# Reading the interface between a minibinder and EspC

The target is EspC, an excreted virulence factor of the type VII (ESX) secretion family from Saccharopolyspora, and the sequence used here may be just one domain of it. The site is mostly helical, with an N-terminal loop at one end. It offers aliphatic and aromatic side chains and small alanines and glycines, bordered by glutamates and arginine.

Target sequence: MAEVEPEEIERCGLEVGNAADELAAAARGLIDSGCELGARVVRAVAAVRDFGDGLESTARGWSATE

The binder has 91 residues and meets the site with two helices.

Starting binder: SRKEKIKDLKEVLEIFKQKFRKLKEIHELASELIEEAEKDSSEKAKKIIKNLKKIIKKLKKVAKKVKKQIKKVRKRLKKEEEEEEEEEEES

Every structure and outcome here is computed, and none is measured. Each step makes one or more swaps in the parent sequence, meaning the best design so far, and is judged against it.

## 1. I15→P

Binder I15, in the first helix, rests against target T58. The bottom line on I15→P is that predicted binding is unaffected.

Proline only grazes T58, while binder F16 picks up target I9. Proline usually strains a helix, so the tolerance suggests that little depends on this spot. We keep isoleucine.

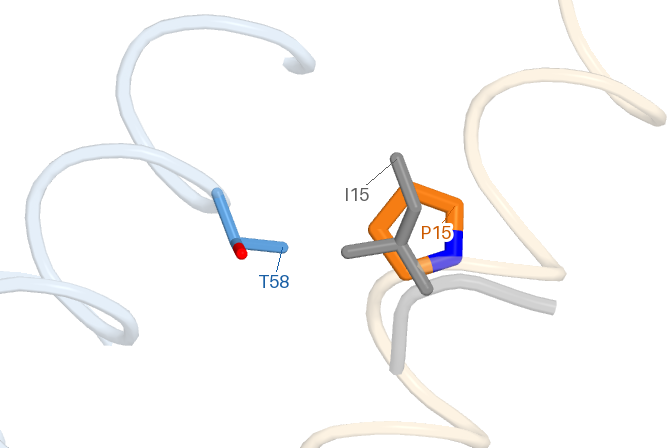
Close-up of I15→P beside target T58, with the old side chain gray, the new one orange and target residues blue. Dashes in these pictures mark polar contacts in a single prediction; a bond that most other predictions lack is treated as absent in the text.

## 2. L29→Y

Further along the first helix, binder L29 lies on target A44. L29→Y makes predicted binding no different.

Tyrosine reaches target R43 as well as A44 and hydrogen-bonds to the backbone of R40, but binder V73 loses target W62. The ring evidently fits without a net benefit, and leucine stays.

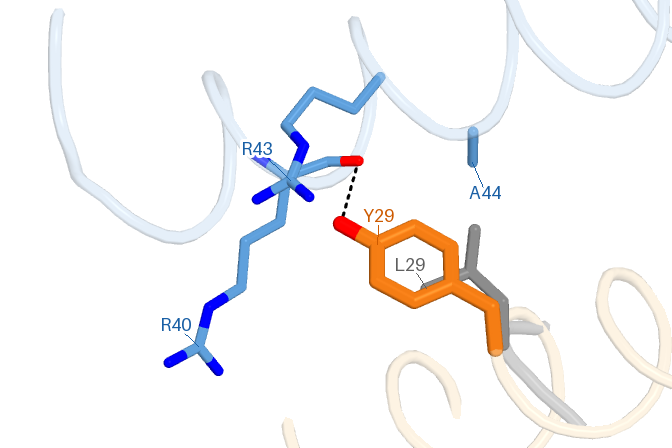
L29→Y with target R40, R43 and A44.

## 3. I15→T

Back at binder I15, which touches target T58, the swap is to a smaller, polar residue. The binder bearing I15→T is modelled to engage the target about as tightly as the parent sequence does.

Threonine keeps the T58 contact, and binder I48 gains target V41. Being β-branched like isoleucine, threonine probably offers enough of the same shape. The swap is not retained.

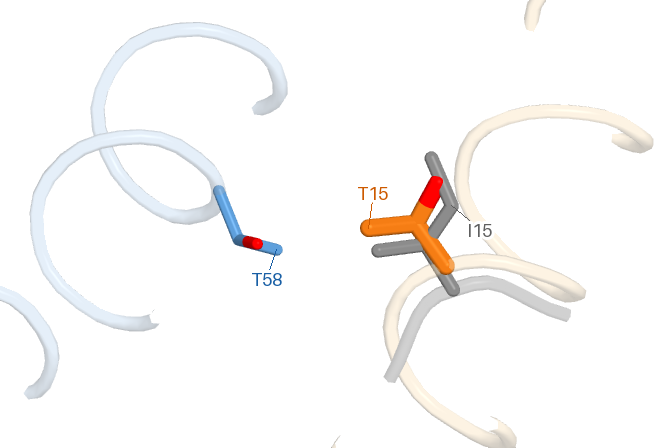
I15→T next to target T58.

## 4. K72→R

Binder K72, in the second helix, leans on E3 in the target's N-terminal loop. The predicted binding outlook for K72→R is neutral.

Arginine spreads across target A2, E3 and V4 and hydrogen-bonds to the A2 backbone. Contacts with a chain end may be worth little, since ordering a mobile segment costs entropy. Lysine remains.

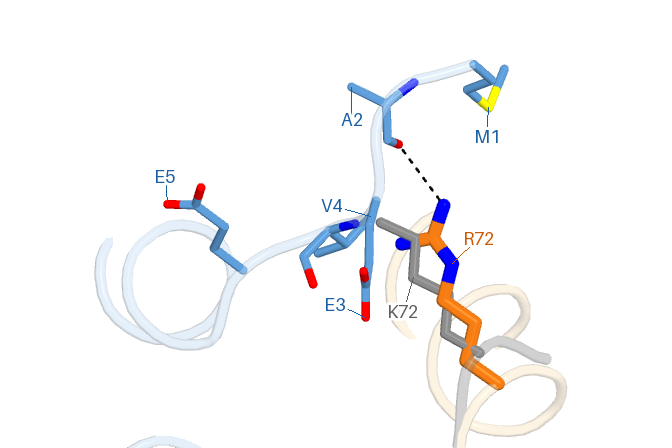
K72→R alongside target residues M1 through E5.

## 5. L23→M + L33→Y + L59→N

Binder L23 and L59, on different helices, both touch target F51, and binder L33 lies against target R40. Taken together, these swaps give far poorer predicted binding.

No reliable bound arrangement emerges, so there are no new contacts to read. Putting polar asparagine into a hydrophobic patch is a plausible cause, as is crowding by tyrosine, but the swaps cannot be separated. All three are dropped.

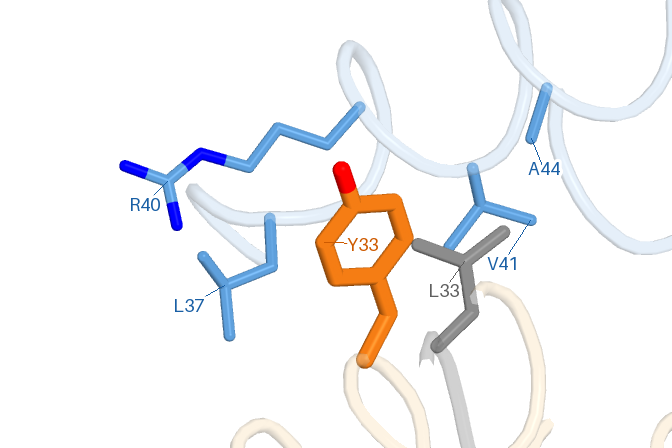
L33→Y among target L37, R40, V41 and A44.

## 6. L29→I

Here binder L29, sitting on target A44, becomes its β-branched isomer. L29→I leaves computed binding essentially unchanged.

Isoleucine makes only a glancing contact with A44. Since both this and tyrosine are tolerated, the fit here is probably loose. We stay with leucine.

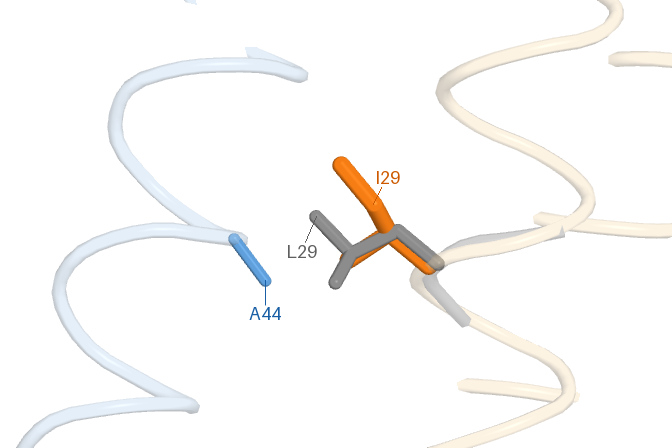
L29→I opposite target A44.

## 7. L52→R

Binder L52, in the second helix, nestles against target L23. The binder with L52→R is predicted to hold the target less tightly than the parent sequence does.

The complex no longer settles into a trustworthy pose. The likely trouble is a long, charged side chain among hydrophobic neighbours, where it would have to shed water without a compensating partner. Leucine is kept.

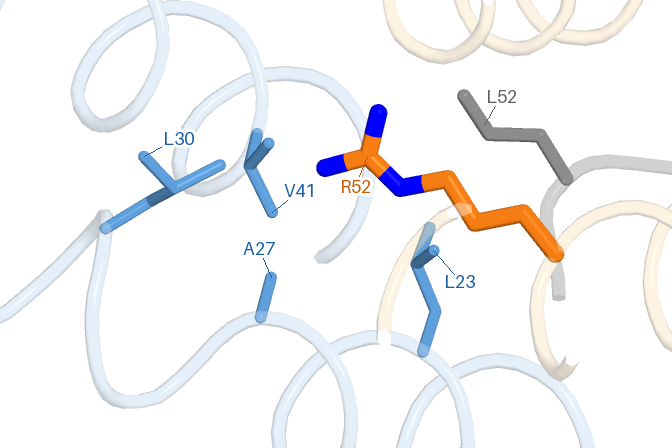
L52→R with target L23, A27, L30 and V41.

## 8. F16→T

Binder F16 sets its ring against target T58. For F16→T, the computed outlook for binding is neutral.

Threonine hardly reaches T58, and binder Q69 gains a contact with target W62. Losing so much bulk at no apparent cost suggests the ring is not an anchor. The parent sequence is unchanged.

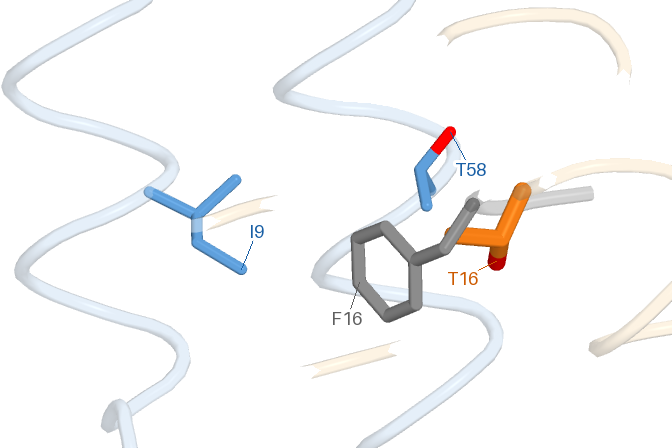
F16→T near target I9 and T58.

## 9. K65→V

Binder K65, in the second helix, lies across target E8 and C12 and forms a salt bridge with E8. The bottom line on K65→V is improved predicted binding.

Valine gives up the salt bridge but still touches both residues, and binder F16 gains target I9. A compact hydrophobe probably suits the surface around C12 better than a flexible lysine, and an exposed ion pair often contributes little because water competes for both charges. V65 enters the parent sequence.

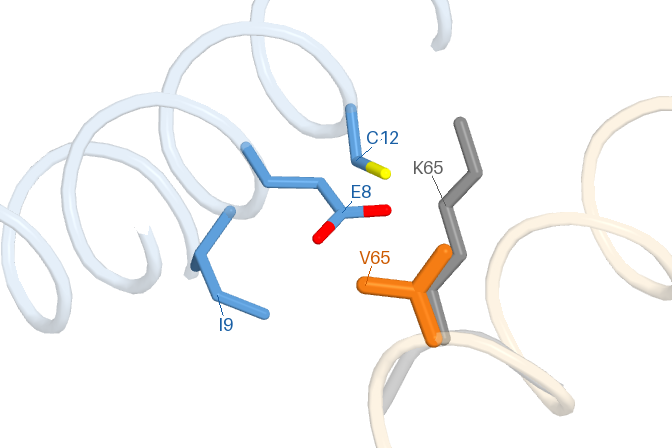
K65→V facing target E8, I9 and C12.

## 10. D8→E

Binder D8, early in the first helix, touches T65 near the target's C terminus. D8→E makes no real difference to modelled binding.

Glutamate only brushes T65. The charge is conserved and the position peripheral, which probably explains the indifference. Aspartate stays.

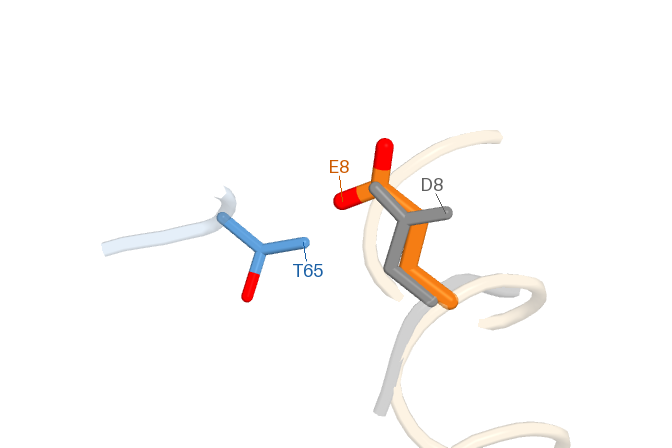
D8→E beside target T65.

## 11. L23→A

Binder L23, midway along the first helix, presses on target F51. The binder carrying L23→A is expected to engage the target more tightly than the parent sequence does.

Alanine still touches F51, and the surrounding contacts shift. In the second helix, binder K58 gains a salt bridge with target E15, and V62 reaches target L55. In the first, binder L9, I15 and K19 lose target W62, T58 and G54, respectively.

My reading is that the smaller residue makes room for the F51 ring and lets the helices reseat. That would fit step 5, where methionine kept this position bulky, though that step cannot test the idea. A23 is carried forward.

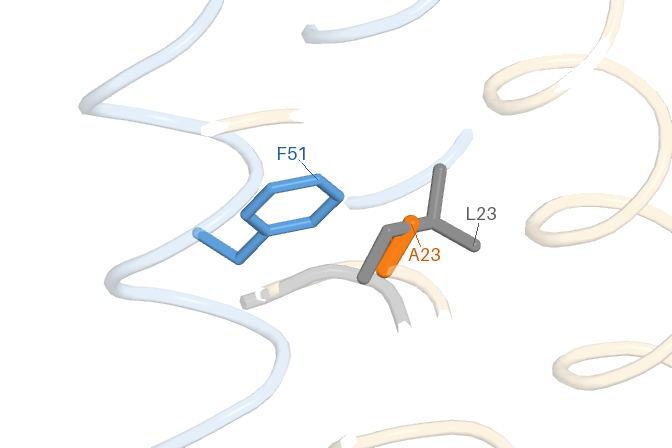
L23→A against target F51.

## 12. K79→E

Binder K79, late in the second helix, has no persistent contact with the target. The predicted effect of K79→E on binding is neutral.

Glutamate finds no partner either, so the charge reversal is presumably too remote to matter. We keep lysine.

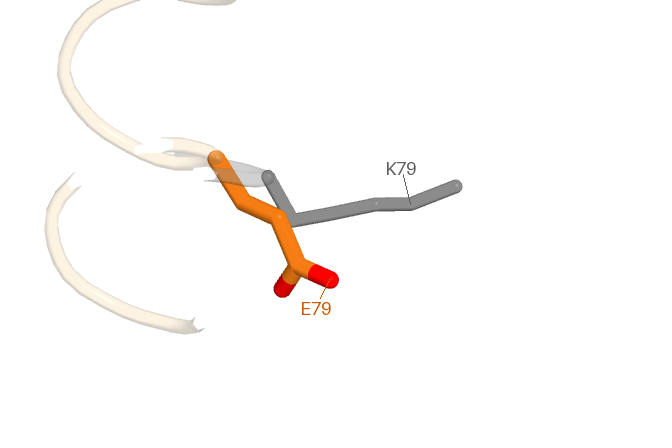
K79→E, with no target residue close enough to draw.

## 13. K19→H

Binder K19 now runs along target F51 and L55. With K19→H, the upshot is unchanged predicted binding.

Histidine keeps both, adds target G54 and T58, and hydrogen-bonds to T58. Elsewhere, binder E32 forms a salt bridge with target R40, while binder I48 loses target V41. The richer contacts bring no net gain, for reasons the structure leaves unclear. The swap is set aside.

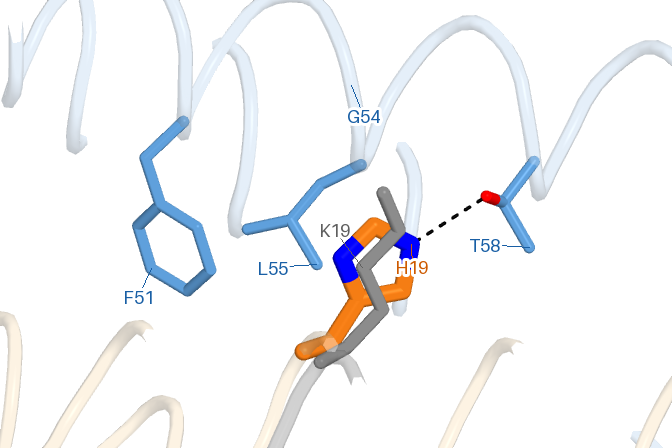
K19→H with target F51, G54, L55 and T58.

## 14. V12→N + F16→L + I26→T

These swaps all fall in the first helix. Binder V12 touches target W62, F16 touches target I9 and T58, and I26 touches target V48 and F51. The combination makes predicted binding stronger.

N12 lies against W62 and hydrogen-bonds to it, L16 turns to W62, and binder I15 joins them. T26 keeps V48 but lets go of F51. Binder K19 trades target F51 for T58, and binder L33 gains target V41.

A tryptophan offers both a broad nonpolar face and a hydrogen-bond donor, so an amide flanked by aliphatic residues is a sensible match. Less bulk near F51 may also help. No swap can take individual credit, and all three join the parent sequence.

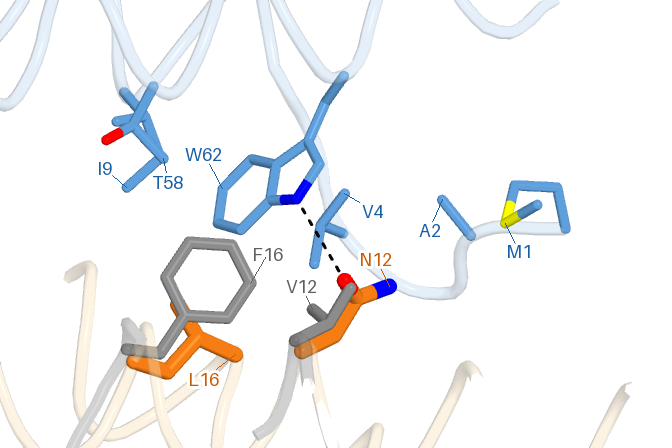
V12→N + F16→L with target residues including I9, T58 and W62.

## 15. L29→M

Binder L29 still rests on target A44. The binder bearing L29→M is computed to bind about as tightly as the parent sequence.

Methionine preserves that contact. Alanine presents a shallow surface, which may be why several differently shaped side chains serve equally well. Leucine is retained.

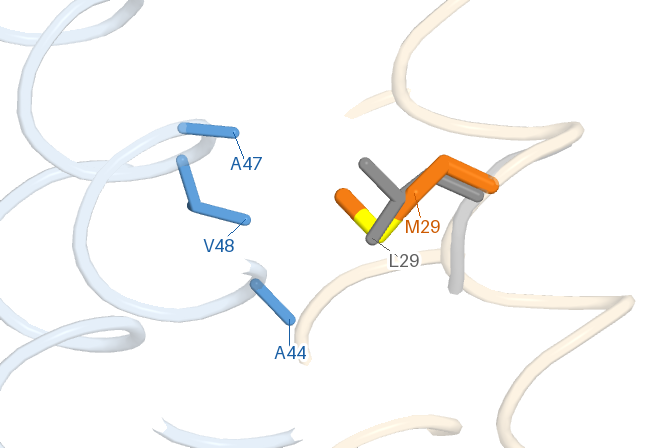
L29→M near target A44, A47 and V48.

## 16. E36→D

Binder E36, late in the first helix, touches target L37 and R40 and forms a salt bridge with R40. The modelled binding outlook for E36→D is neutral.

The shorter aspartate keeps the bridge but no longer reaches L37, and binder K58 loses its bridge to target E15. Neither loss appears to matter much. Glutamate remains.

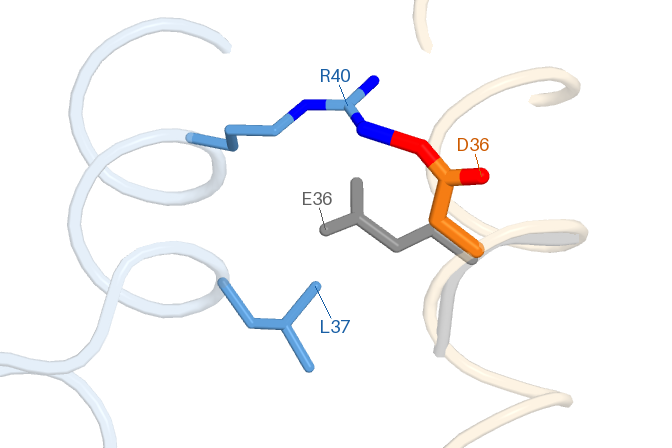
E36→D beside target L37 and R40.

## 17. E82→A

Binder E82, near the C-terminal end of the second helix, makes no lasting target contact. The bottom line on E82→A is that computed binding is unaffected.

Alanine also stays clear of the target, as one would expect outside the interface. Binder K19 loses target T58, with no evident link to so distant a swap. It is not adopted.

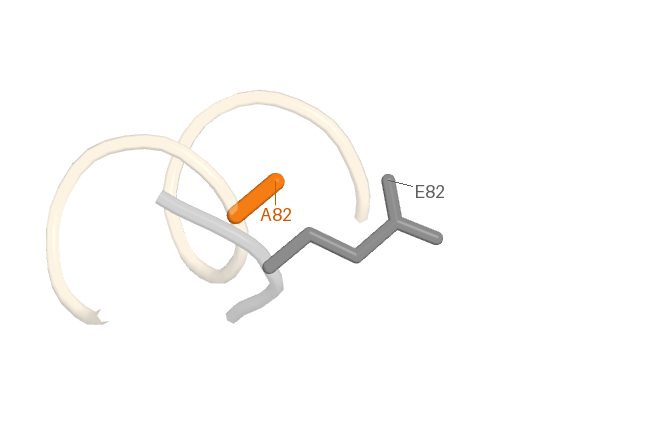
E82→A, with no target residue within drawing range.

## 18. E36→Q

This swap removes the charge from binder E36, which contacts target L37 and pairs with target R40. E36→Q leaves predicted binding much the same.

Glutamine touches both residues and replaces the salt bridge with a hydrogen bond to R40. Together with the aspartate result, this suggests that a polar partner suffices, whatever its charge. The parent sequence stands.

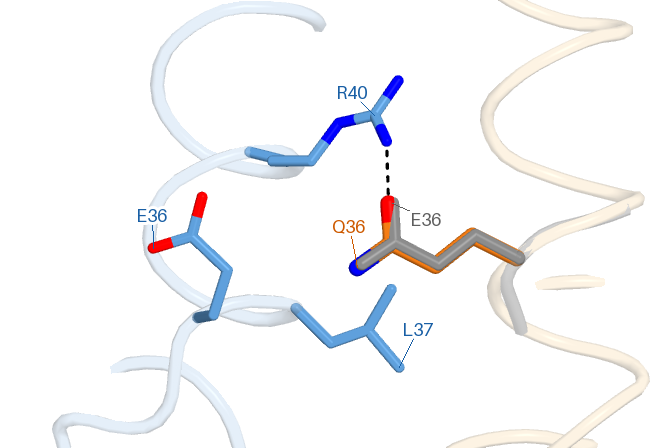
Binder E36→Q with target E36, L37 and R40.

## What EspC wants from a binder

The best design comes from step 14 and carries V12→N + F16→L + L23→A + I26→T + K65→V. It is predicted to bind far better than the starting design, with a confidently modelled interface.

Final binder: SRKEKIKDLKENLEILKQKFRKAKETHELASELIEEAEKDSSEKAKKIIKNLKKIIKKLKKVAKVVKKQIKKVRKRLKKEEEEEEEEEEES

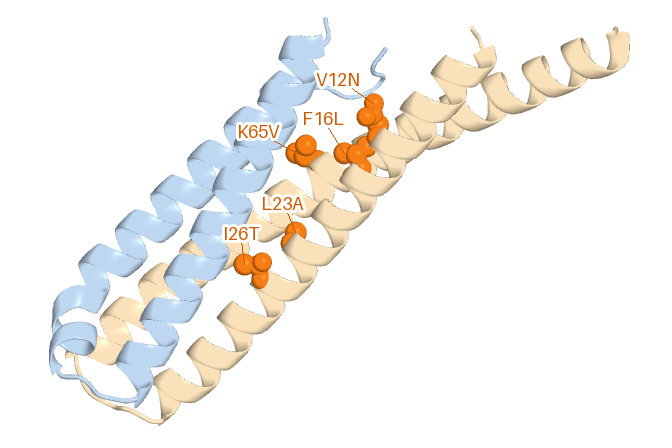
The whole final complex, with the target pale blue, the binder pale orange and side chains that differ from the start as orange spheres.

The predictions favor a hydrophobic centre with modestly sized side chains. Binder I48, L52, I55, L59 and V62 line up against a target surface that includes L23, L30, V48, F51 and L55. Of these, only L52 is tested alone, and there leucine is preferred to arginine.

Facing target F51, the predictions favor alanine over leucine at binder position 23. Beside target E8 and C12, they favor valine over lysine at position 65, even at the cost of a salt bridge. Binder N12 and L16 at target W62, with T26 at target V48, are favored as a set.

Other positions look permissive. Binder 29 accepts varied hydrophobic or aromatic residues, 36 accepts an acid or an amide, and the swaps tried at 8, 15, 19, 72, 79 and 82 barely alter predicted binding.

The predictions argue against a positive charge at binder 52 and against the combination L23→M + L33→Y + L59→N. They also caution against chasing contacts for their own sake: the hydrogen bonds added at 19, 29 and 72 bring no predicted gain, whereas every swap retained makes a side chain smaller or keeps it about the same size.